The target is the Mth938-like domain-containing protein from Xanthomonadales bacterium.

Target sequence: MQLIENIDPGVNVIIAVDNSSITLNEDVLLQTCIINNNCLLTDLSLTSLQGLEPVHIEHLLSTDPELIILGSGVQHIFPDVEILDPIATQNIGFEVMNNKSAARTYNILVAEGRKVACLLVIHTQQP
Binder sequence at the outset, an 84-residue minibinder: MLELFRKLIKEVIDAYYDEDFGVDIVRVEKKGVIFKVYLTEKHVLIAAISSKKRFPVIIVKKEEFKSDEEIVEYVKEKIDELLN

Computed backbone of the complex, before any changes:
């Protein structure tokens, strides 16, 4: 499976993911981020899915996505189910997977024109 | 419980234990929609992951059921309800 360059201009594409970084378009990100079709959010103060707080869920919901993807980073841990309650009331899809799988899924779906909010956890936050 | 899903819901496309996250996963494809079912220690979560239509995420506690069979029937009925 490969990352396919998106032919739709102005859409964020995740070029590469490793344990400590995410390459988004031409930029390298060294911290946990939320990526959607057009926007990037950083400075989330989050290093594992177990640390999810209501404010992170609010950020994910803020773009009215069709699907939320939670990329776990290197700490493969399922989030606390109760933190997910606000998603349940919003008619929004939901997935948890590792960052590599999350990036591939995100790229495929946004290339199909779907509205996706993708959280990718980086364990070590770089100043 | 994974075997019950495979036996009772013909639309199951796979069912497996995810060693990384420590949860059982079942994927169901029906009427062009893929649902991902997460079976955690205490909860059942049902979410659509490949649909143009929007569906709610269903979260229910396993303790509300008397048996694994009741859980599997609940999931089957809920997916049918969501697609209706």

Every structure and every binding outcome described here is computed by a model; none has been measured.

Step 1 combines three substitutions in the binder: D20N, Y38M and H43E. Asp20, in a loop, packs against the target's His76. Tyr38, on the third strand, lies against the target's Phe78, Phe94 and Val96 and hydrogen-bonds to the backbone of Val96. His43, on the fourth strand, touches the target's Val81. One would expect the triple variant to bind the target much more weakly than the parent, so the parent stays. The model gives no trustworthy placement, hence no new contacts to read. A likely factor is the loss of Tyr38's aromatic ring and hydroxyl, though the three changes cannot be separated.

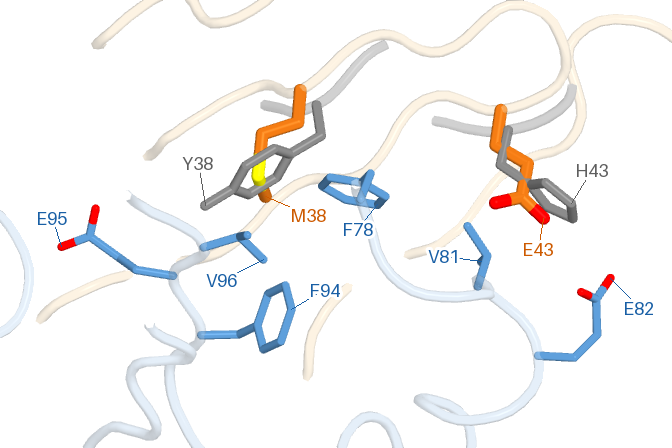
Close-up of Y38M and H43E laid onto the parent's pose, with the old side chains gray, the new ones orange and the target's residues, including Phe78, Val81 and Phe94, blue. In every panel, a dashed line is a polar contact in that particular model; some don't hold up in repeat predictions, and the text doesn't count them.

Step 2 makes one substitution, S51E. Ser51 sits in a binder loop and only grazes the target's Arg114. The S51E variant shows poorer predicted binding than the parent, which is kept. The new side chain cannot be placed reliably. An acid near an arginine looks attractive on charge alone, so the contacts do not explain this result.

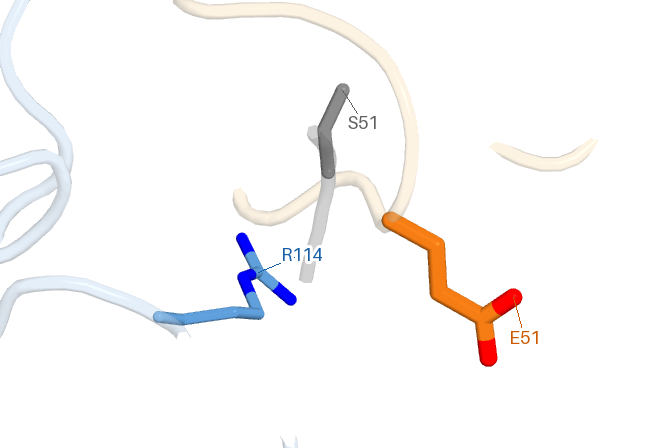
Close-up of S51E beside the target's Arg114.

Step 3 brings together F21N, R54V and I59V. Phe21, in a loop, packs on the target's Ser72, Phe78, Val96 and Met97. Arg54, in another loop, forms a salt bridge with the target's Asp64, hydrogen-bonds to that residue's backbone, and packs on Glu66 and Asn91. Ile59, on the fifth strand, covers the target's Val81, Leu84 and Ala88. In the model, the target associates less readily with this variant than with the parent, and nothing is carried forward. The new interface is left unresolved. Polar Asn21 probably suits the nonpolar surface poorly, and Val54 cannot form a salt bridge, but their shares are unknown.

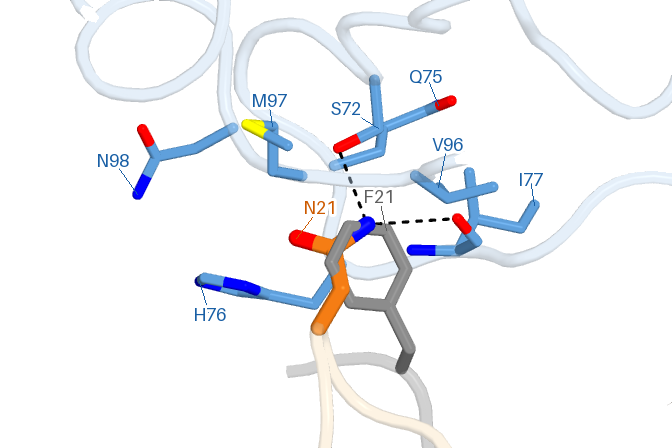
Close-up of F21N near the target's Ser72, His76, Val96 and Met97.

Step 4 tests R6K, F21Y and F55P. Arg6, on the first helix, has no steady contact with the target. Phe21 makes the contacts just described, and Phe55, in a loop, shares a backbone-to-backbone hydrogen bond with the target's Ile92. Under this variant, interaction with the target is predicted to be disfavoured, and the parent is retained. No dependable pose emerges. Proline lacks the backbone N–H that other residues can offer, which may matter at position 55, but the combination hides each part's effect.

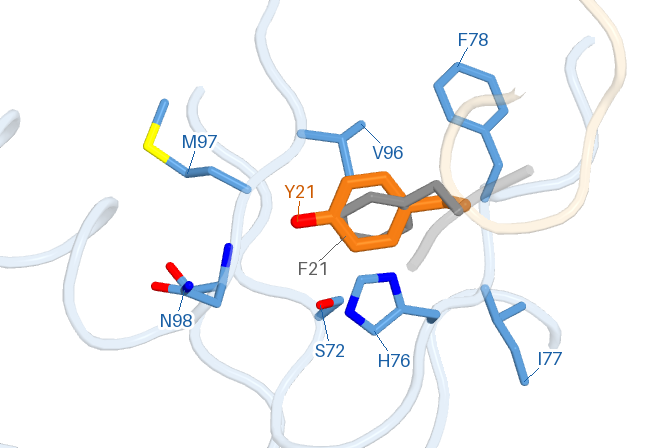
Close-up of F21Y near the target's Ser72, Phe78, Val96 and Met97.

Step 5 keeps F21Y and F55P but pairs them with A47P instead of R6K. Ala47, in a loop, packs on the target's Phe94; Phe21 and Phe55 have the roles already given. For this variant, predicted affinity for the target is greatly improved, and all three substitutions enter the parent. Tyr21 keeps the old packing, adds His76 and Ile77, and hydrogen-bonds to Ser72 and to the backbone of Met97 and Asn98. Pro47 still packs on Phe94, while Pro55 makes only slight contact with the target's Gln90, Asn91 and Ile92. Elsewhere, Leu45 gains Phe94, Arg54 gains hydrogen bonds with Asn91, and Val57 loses Ala88. The tyrosine hydroxyl plausibly helps by adding polar contacts to a retained aromatic surface, though the gain belongs to the set.

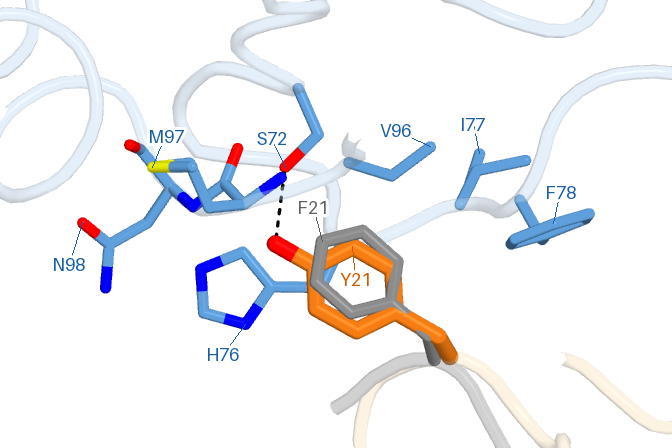
Close-up of F21Y near the target's Ser72, Phe78, Met97 and Asn98.

Step 6 joins D20T with K36I. In the new parent, Asp20 hydrogen-bonds to and packs on the target's His76. Lys36, on the third strand, packs on Glu95 of the target and forms a salt bridge with it. One would expect the double variant to bind the target far more weakly than the parent, which remains in place. Its binding pose is too uncertain to interpret. Isoleucine carries no charge to pair with Glu95, a probable cost, although D20T may contribute.

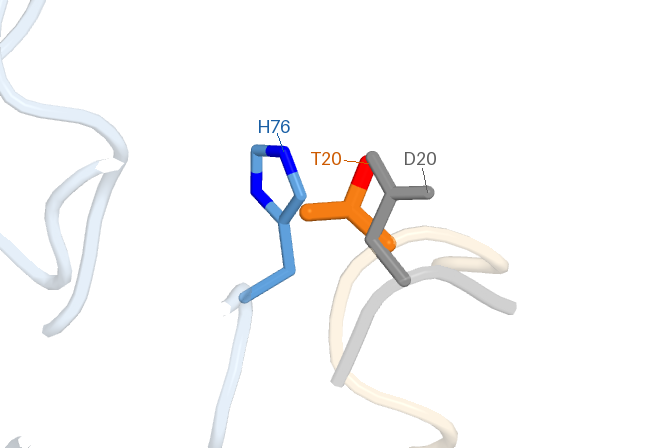
Close-up of D20T beside the target's His76.

Step 7 introduces Y21D, H43E and A48E. Tyr21 has the packing and hydrogen bonds gained in step 5, His43 packs on the target's Val81, and Ala48, in a loop, lightly meets the target's Gly93 and Phe94. The variant shows much poorer predicted binding, and the parent is unchanged. No replacement contacts can be trusted. Three new acids, two of them facing largely nonpolar neighbours, are a likely burden, but which matters most is unknown.

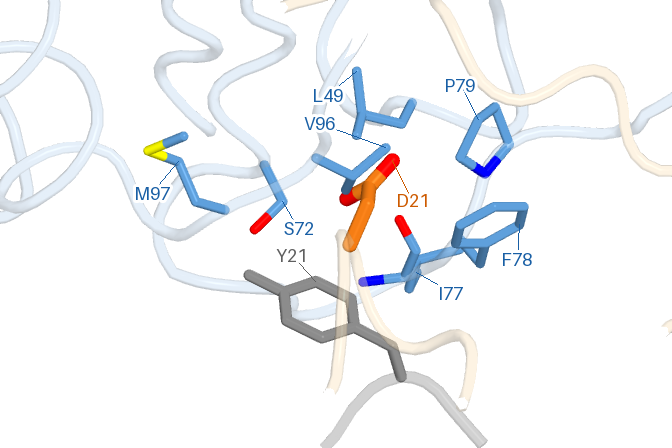
Close-up of Y21D laid onto the parent's pose, near the target's Ser72, Phe78, Val96 and Met97.

Step 8 isolates R6K, seen earlier in a mixture. Arg6 has no steady target contact. In the model, the target associates far less readily with this variant than with the parent, so arginine stays. Lys6 also makes no steady contact, yet the binder loses Tyr21's hydrogen bond to the backbone of Met97, Leu45's packing on Phe94 and Arg54's hydrogen bond to the backbone of Pro65. Positive charge is preserved, so charge does not account for the drop, and the contacts do not show how so remote a change causes it.

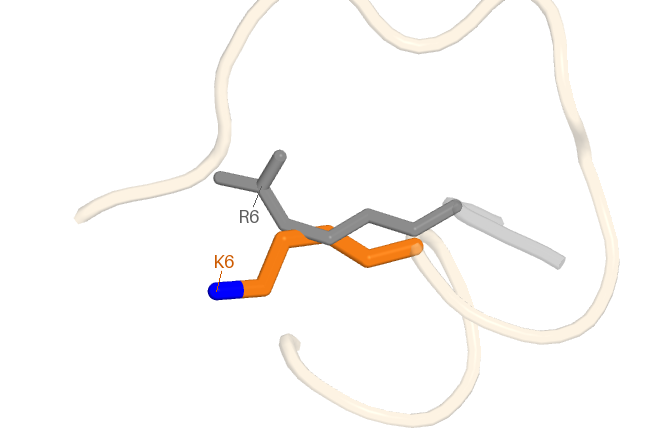
Close-up of R6K, where no target residue is close enough to be drawn.

Step 9 replaces both newer prolines, with P47R and P55T. Pro47 packs on the target's Phe94; Pro55 lightly touches Gln90, Asn91 and Ile92. Under this variant, interaction with the target is predicted to be strongly disfavoured, and both prolines remain. The altered loops have no reliable modelled position. Large, charged Arg47 may fit poorly where a compact nonpolar residue met Phe94, but P55T is not ruled out as the cause.

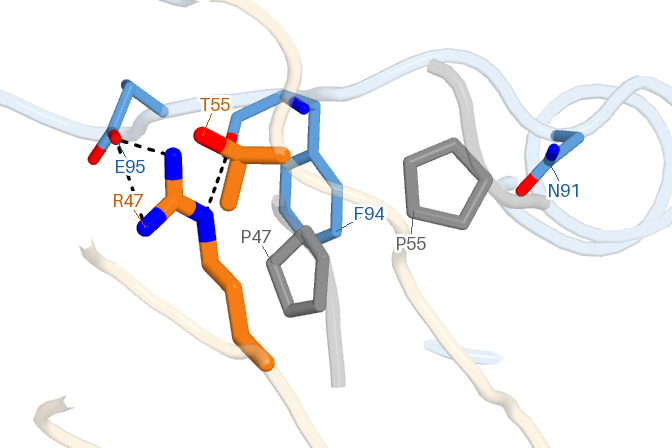
Close-up of P47R and P55T near the target's Asn91, Phe94 and Glu95.

Step 10 combines H43Y, R54H and K61H. His43 packs on the target's Val81. Arg54 packs on Glu66 and Asn91 and hydrogen-bonds with Asn91 and the backbone of Pro65. Lys61, on the fifth strand, brushes Glu82. For this variant, predicted affinity is much worse, and the parent holds. The binder adopts a different pose: Tyr43 packs on the target's Met97 and Ser101, His61 hydrogen-bonds to Glu95, and His54 merely skims Arg114. New contacts evidently need not compensate for lost ones; giving up Arg54's network is one plausible cost.

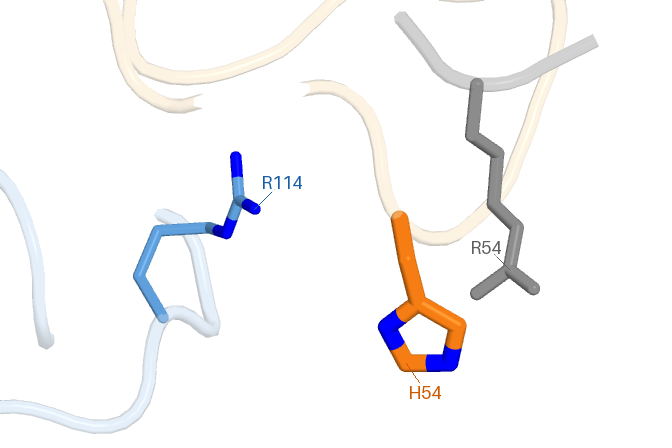
Close-up of R54H near the target's Arg114, with the parent binder laid onto the new pose.

Step 11 pairs T40V with A48L. Thr40, in a loop, packs on the target's Phe78, and Ala48 lightly touches Gly93 and Phe94. One would expect this variant to bind the target much more weakly than the parent, which is kept. The model commits to no clear arrangement. Leucine is considerably larger than alanine and may crowd position 48, though T40V changes too.

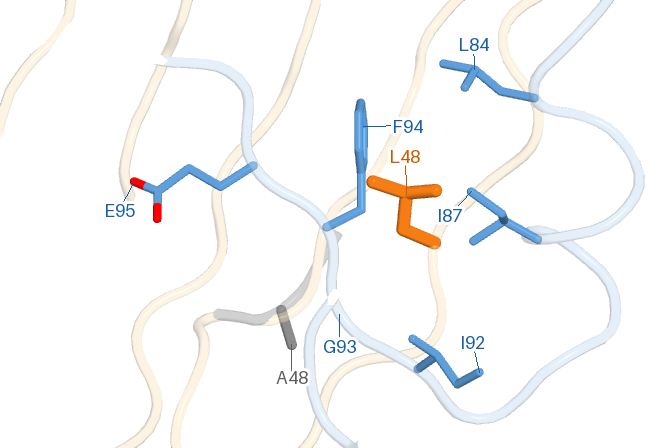
Close-up of A48L laid onto the parent's pose, near the target's Ile92, Gly93 and Phe94.

Step 12 applies R54I and P56K. Arg54 has the Pro65, Glu66 and Asn91 contacts described in step 10, and Pro56, in the same loop, lightly meets the target's Ala88, Gln90 and Asn91. The variant shows far poorer predicted binding, and neither substitution is adopted. Its contacts remain undefined. Isoleucine cannot replace arginine's side-chain hydrogen bonds, a probable penalty that P56K may add to.

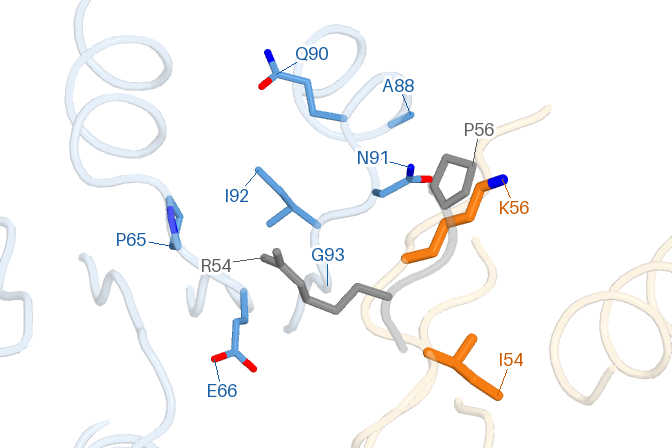
Close-up of R54I and P56K near the target's Pro65, Glu66, Ala88 and Asn91.

Step 13 changes Y38R, L45M and V57G. Tyr38 packs on the target's Phe78 and Phe94 and hydrogen-bonds to the backbone of Val96. Leu45, on the fourth strand, packs on Val81 and Phe94; Val57, in a loop, packs on Ile87. In the model, the target associates far less readily with this variant than with the parent, which carries on unaltered. No usable pose results. Putting a charge in place of an aromatic ring and removing valine's side chain both probably reduce nonpolar contact, in unknown proportion.

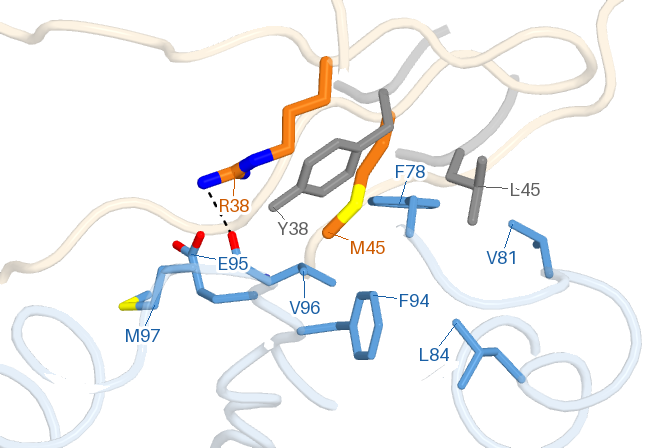
Close-up of Y38R and L45M near the target's Phe78, Val81, Phe94 and Val96.

Step 14 makes the single substitution I13K. Ile13, on the first strand, has no steady contact with the target. Under I13K, interaction with the target is predicted to be strongly disfavoured, so isoleucine stays. Lys13 gains no steady contact either, but the pose shifts. Tyr21 gains a backbone-to-backbone hydrogen bond with Phe78, Leu45 packs on Phe78, and Arg54 forms a salt bridge with Glu95; Asp20 loses His76, and Tyr21 loses its hydrogen bond to Ser72. These exchanges do not clearly explain the size of the drop.

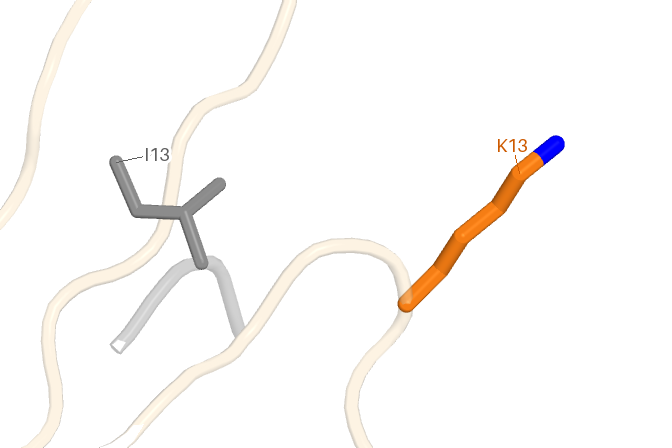
Close-up of I13K with the parent binder laid onto the new pose, where no target residue is close enough to be drawn.

Step 15 combines Y21W, K36E and I49V. Tyr21 retains its broad contacts from step 5, Lys36 its salt bridge with the target's Glu95, and Ile49, in a loop, packs on Leu67 and Glu95. For this variant, predicted affinity for the target is much worse, and the parent stands. The new contacts cannot be assigned. K36E sets an acid where a base had paired with Glu95, so charge repulsion is a likely contributor; the effect of tryptophan alone stays open.

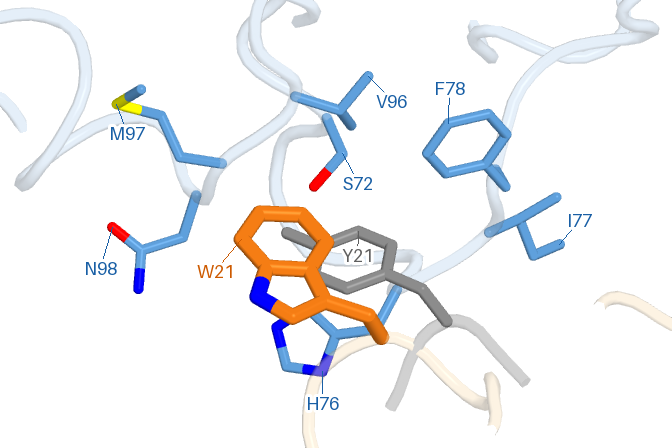
Close-up of Y21W near the target's Ser72, Phe78, Val96 and Met97.

Step 16 makes one substitution, L82A, on the second helix. Leu82 has no steady contact with the target. One would expect the L82A variant to bind the target more tightly than the parent, and it becomes the new parent. Ala82 also stays clear of the target. Lys52 now packs on Arg114 despite their like charges, and Arg54 gains a hydrogen bond to the backbone of Asp64 while losing its packing on Glu66 and its hydrogen bonds with Asn91. The improvement can be assigned to L82A, but this mixed exchange does not explain it.

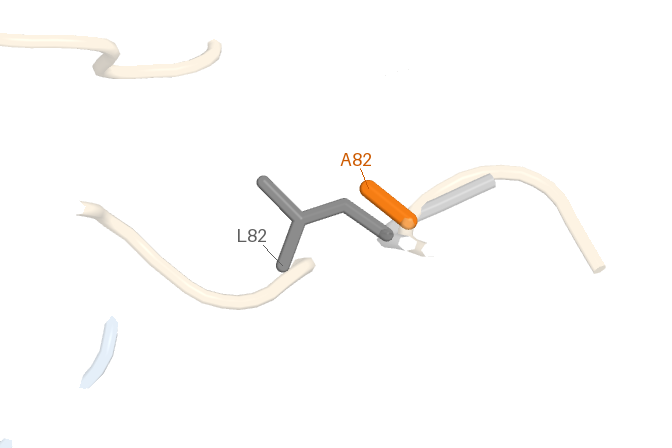
Close-up of L82A, where no target residue is close enough to be drawn.

Step 17 tries Y21D again, now with I46V. Tyr21 still has its full set of contacts; Ile46, on the fourth strand, has no steady one. The variant shows much poorer predicted binding, and the parent is unchanged. The model offers no firm pose. An aspartate's charge probably sits badly against the nonpolar Phe78, Val96 and Met97, though I46V is not excluded as a contributor.

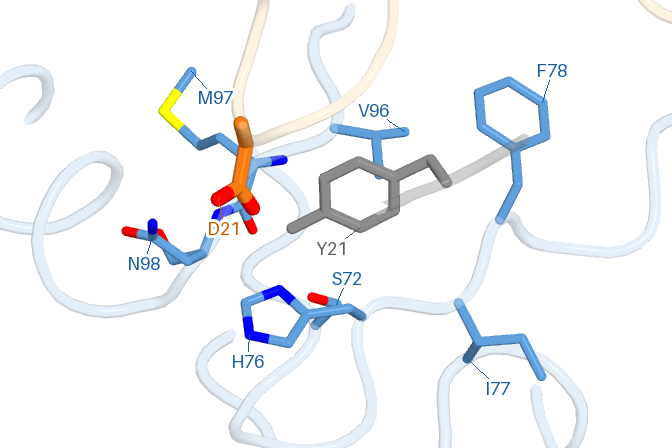
Close-up of Y21D laid onto the parent's pose, near the target's Ser72, Phe78, Val96 and Met97.

Step 18 joins Y21S, A48L and S50M. Tyr21 is as before, Ala48 grazes the target's Gly93, and Ser50, in a loop, grazes Arg114. In the model, the target associates far less readily with this variant than with the parent, and none of the three is kept. Where the new side chains settle is unclear. Serine is small and polar, so it likely gives up much of the nonpolar packing at position 21; the other two changes cloud the attribution.

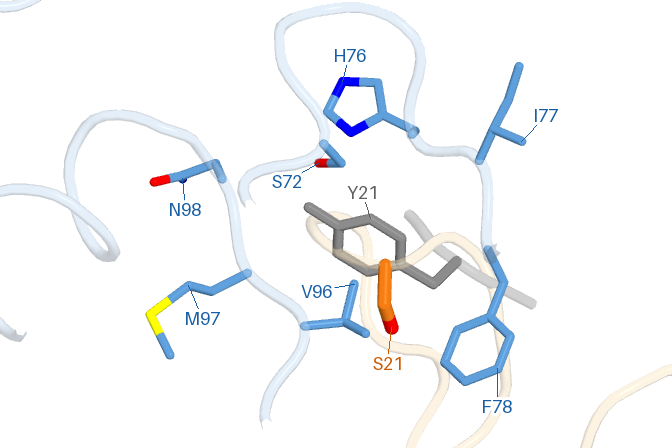
Close-up of Y21S near the target's Ser72, Phe78, Val96 and Met97.

Step 19 pairs Y21I with R54K. Tyr21 packs on Ser72, His76, Ile77, Phe78, Val96 and Met97 and hydrogen-bonds to Ser72 and the backbone of Met97 and Asn98. Arg54 holds a salt bridge with Asp64, hydrogen-bonds to the backbone of Asp64 and Pro65, and packs on Asn91. Under this variant, interaction with the target is predicted to be favoured, and both substitutions are adopted. Ile21 still packs on Phe78, Val96 and Met97 and shares a backbone-to-backbone hydrogen bond with Phe78. Lys54 keeps the salt bridge and the Asn91 packing. Nearby, Glu19 gains a backbone hydrogen bond to His76, and Asp20 exchanges His76 for Asn98. Retaining a nonpolar residue at 21 and a positive charge at 54 plausibly preserves what matters most, though the two effects are not separated.

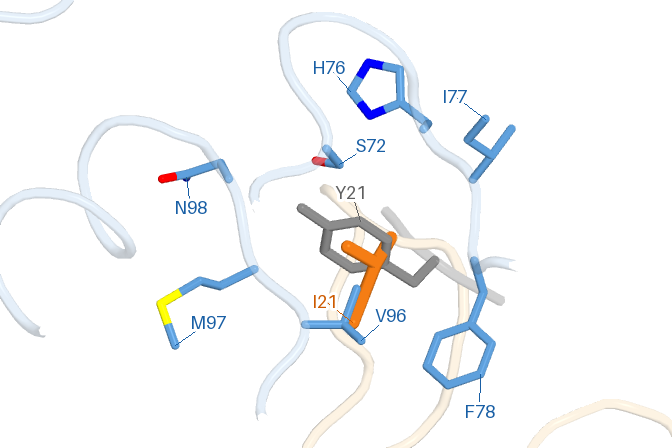
Close-up of Y21I near the target's Ser72, Phe78, Val96 and Met97.

The step 19 variant is the overall best, predicted to bind far better than the original binder. It carries F21I, A47P, R54K, F55P and L82A.

Final binder sequence: MLELFRKLIKEVIDAYYDEDIGVDIVRVEKKGVIFKVYLTEKHVLIPAISSKKKPPVIIVKKEEFKSDEEIVEYVKEKIDEALN

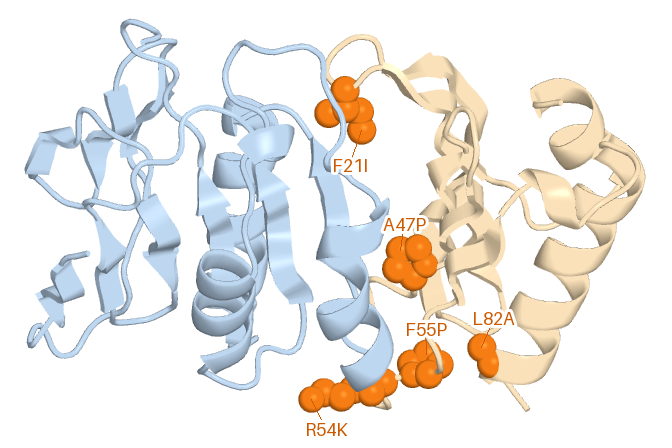
The whole final complex, with the target pale blue, the binder pale orange, and the side chains that differ from the original binder shown as orange spheres.

Taken together, the predictions favor a binder that covers the target's nonpolar patch around Phe78, Val81, Phe94, Val96 and Met97 and places positive charges beside its acids. Position 21 calls for a sizeable nonpolar or aromatic side chain: phenylalanine, tyrosine and isoleucine all serve in successive parents, while variants with asparagine, aspartate or serine fare worse. Tryptophan fails only in company with K36E and I49V, so it remains unsettled. Tyr38, with its ring and its hydrogen bond to Val96, is worth keeping, as are Leu45 and Ile59 for nonpolar cover. Val23, which packs on Phe78, is never varied.

Lys36 suits Glu95, and variants with isoleucine or glutamate there do poorly. Position 54 favors a base able to reach Asp64: arginine and lysine both appear in successful designs, whereas valine, isoleucine and histidine appear only in weaker ones. Proline at 47 and 55 arrives in a favourable set and is best left alone, and Ala48 is best kept small and uncharged. Most of these lessons rest on combined substitutions and should be held with matching doubt.

The single substitutions speak more plainly. S51E, R6K and I13K are each predicted to weaken binding, and L82A to strengthen it, without contacts that explain why. The advice is therefore to avoid acids and small polar residues against the nonpolar patch, to avoid losing the bases that face Glu95 and Asp64, and not to assume that a position far from the target is free to change.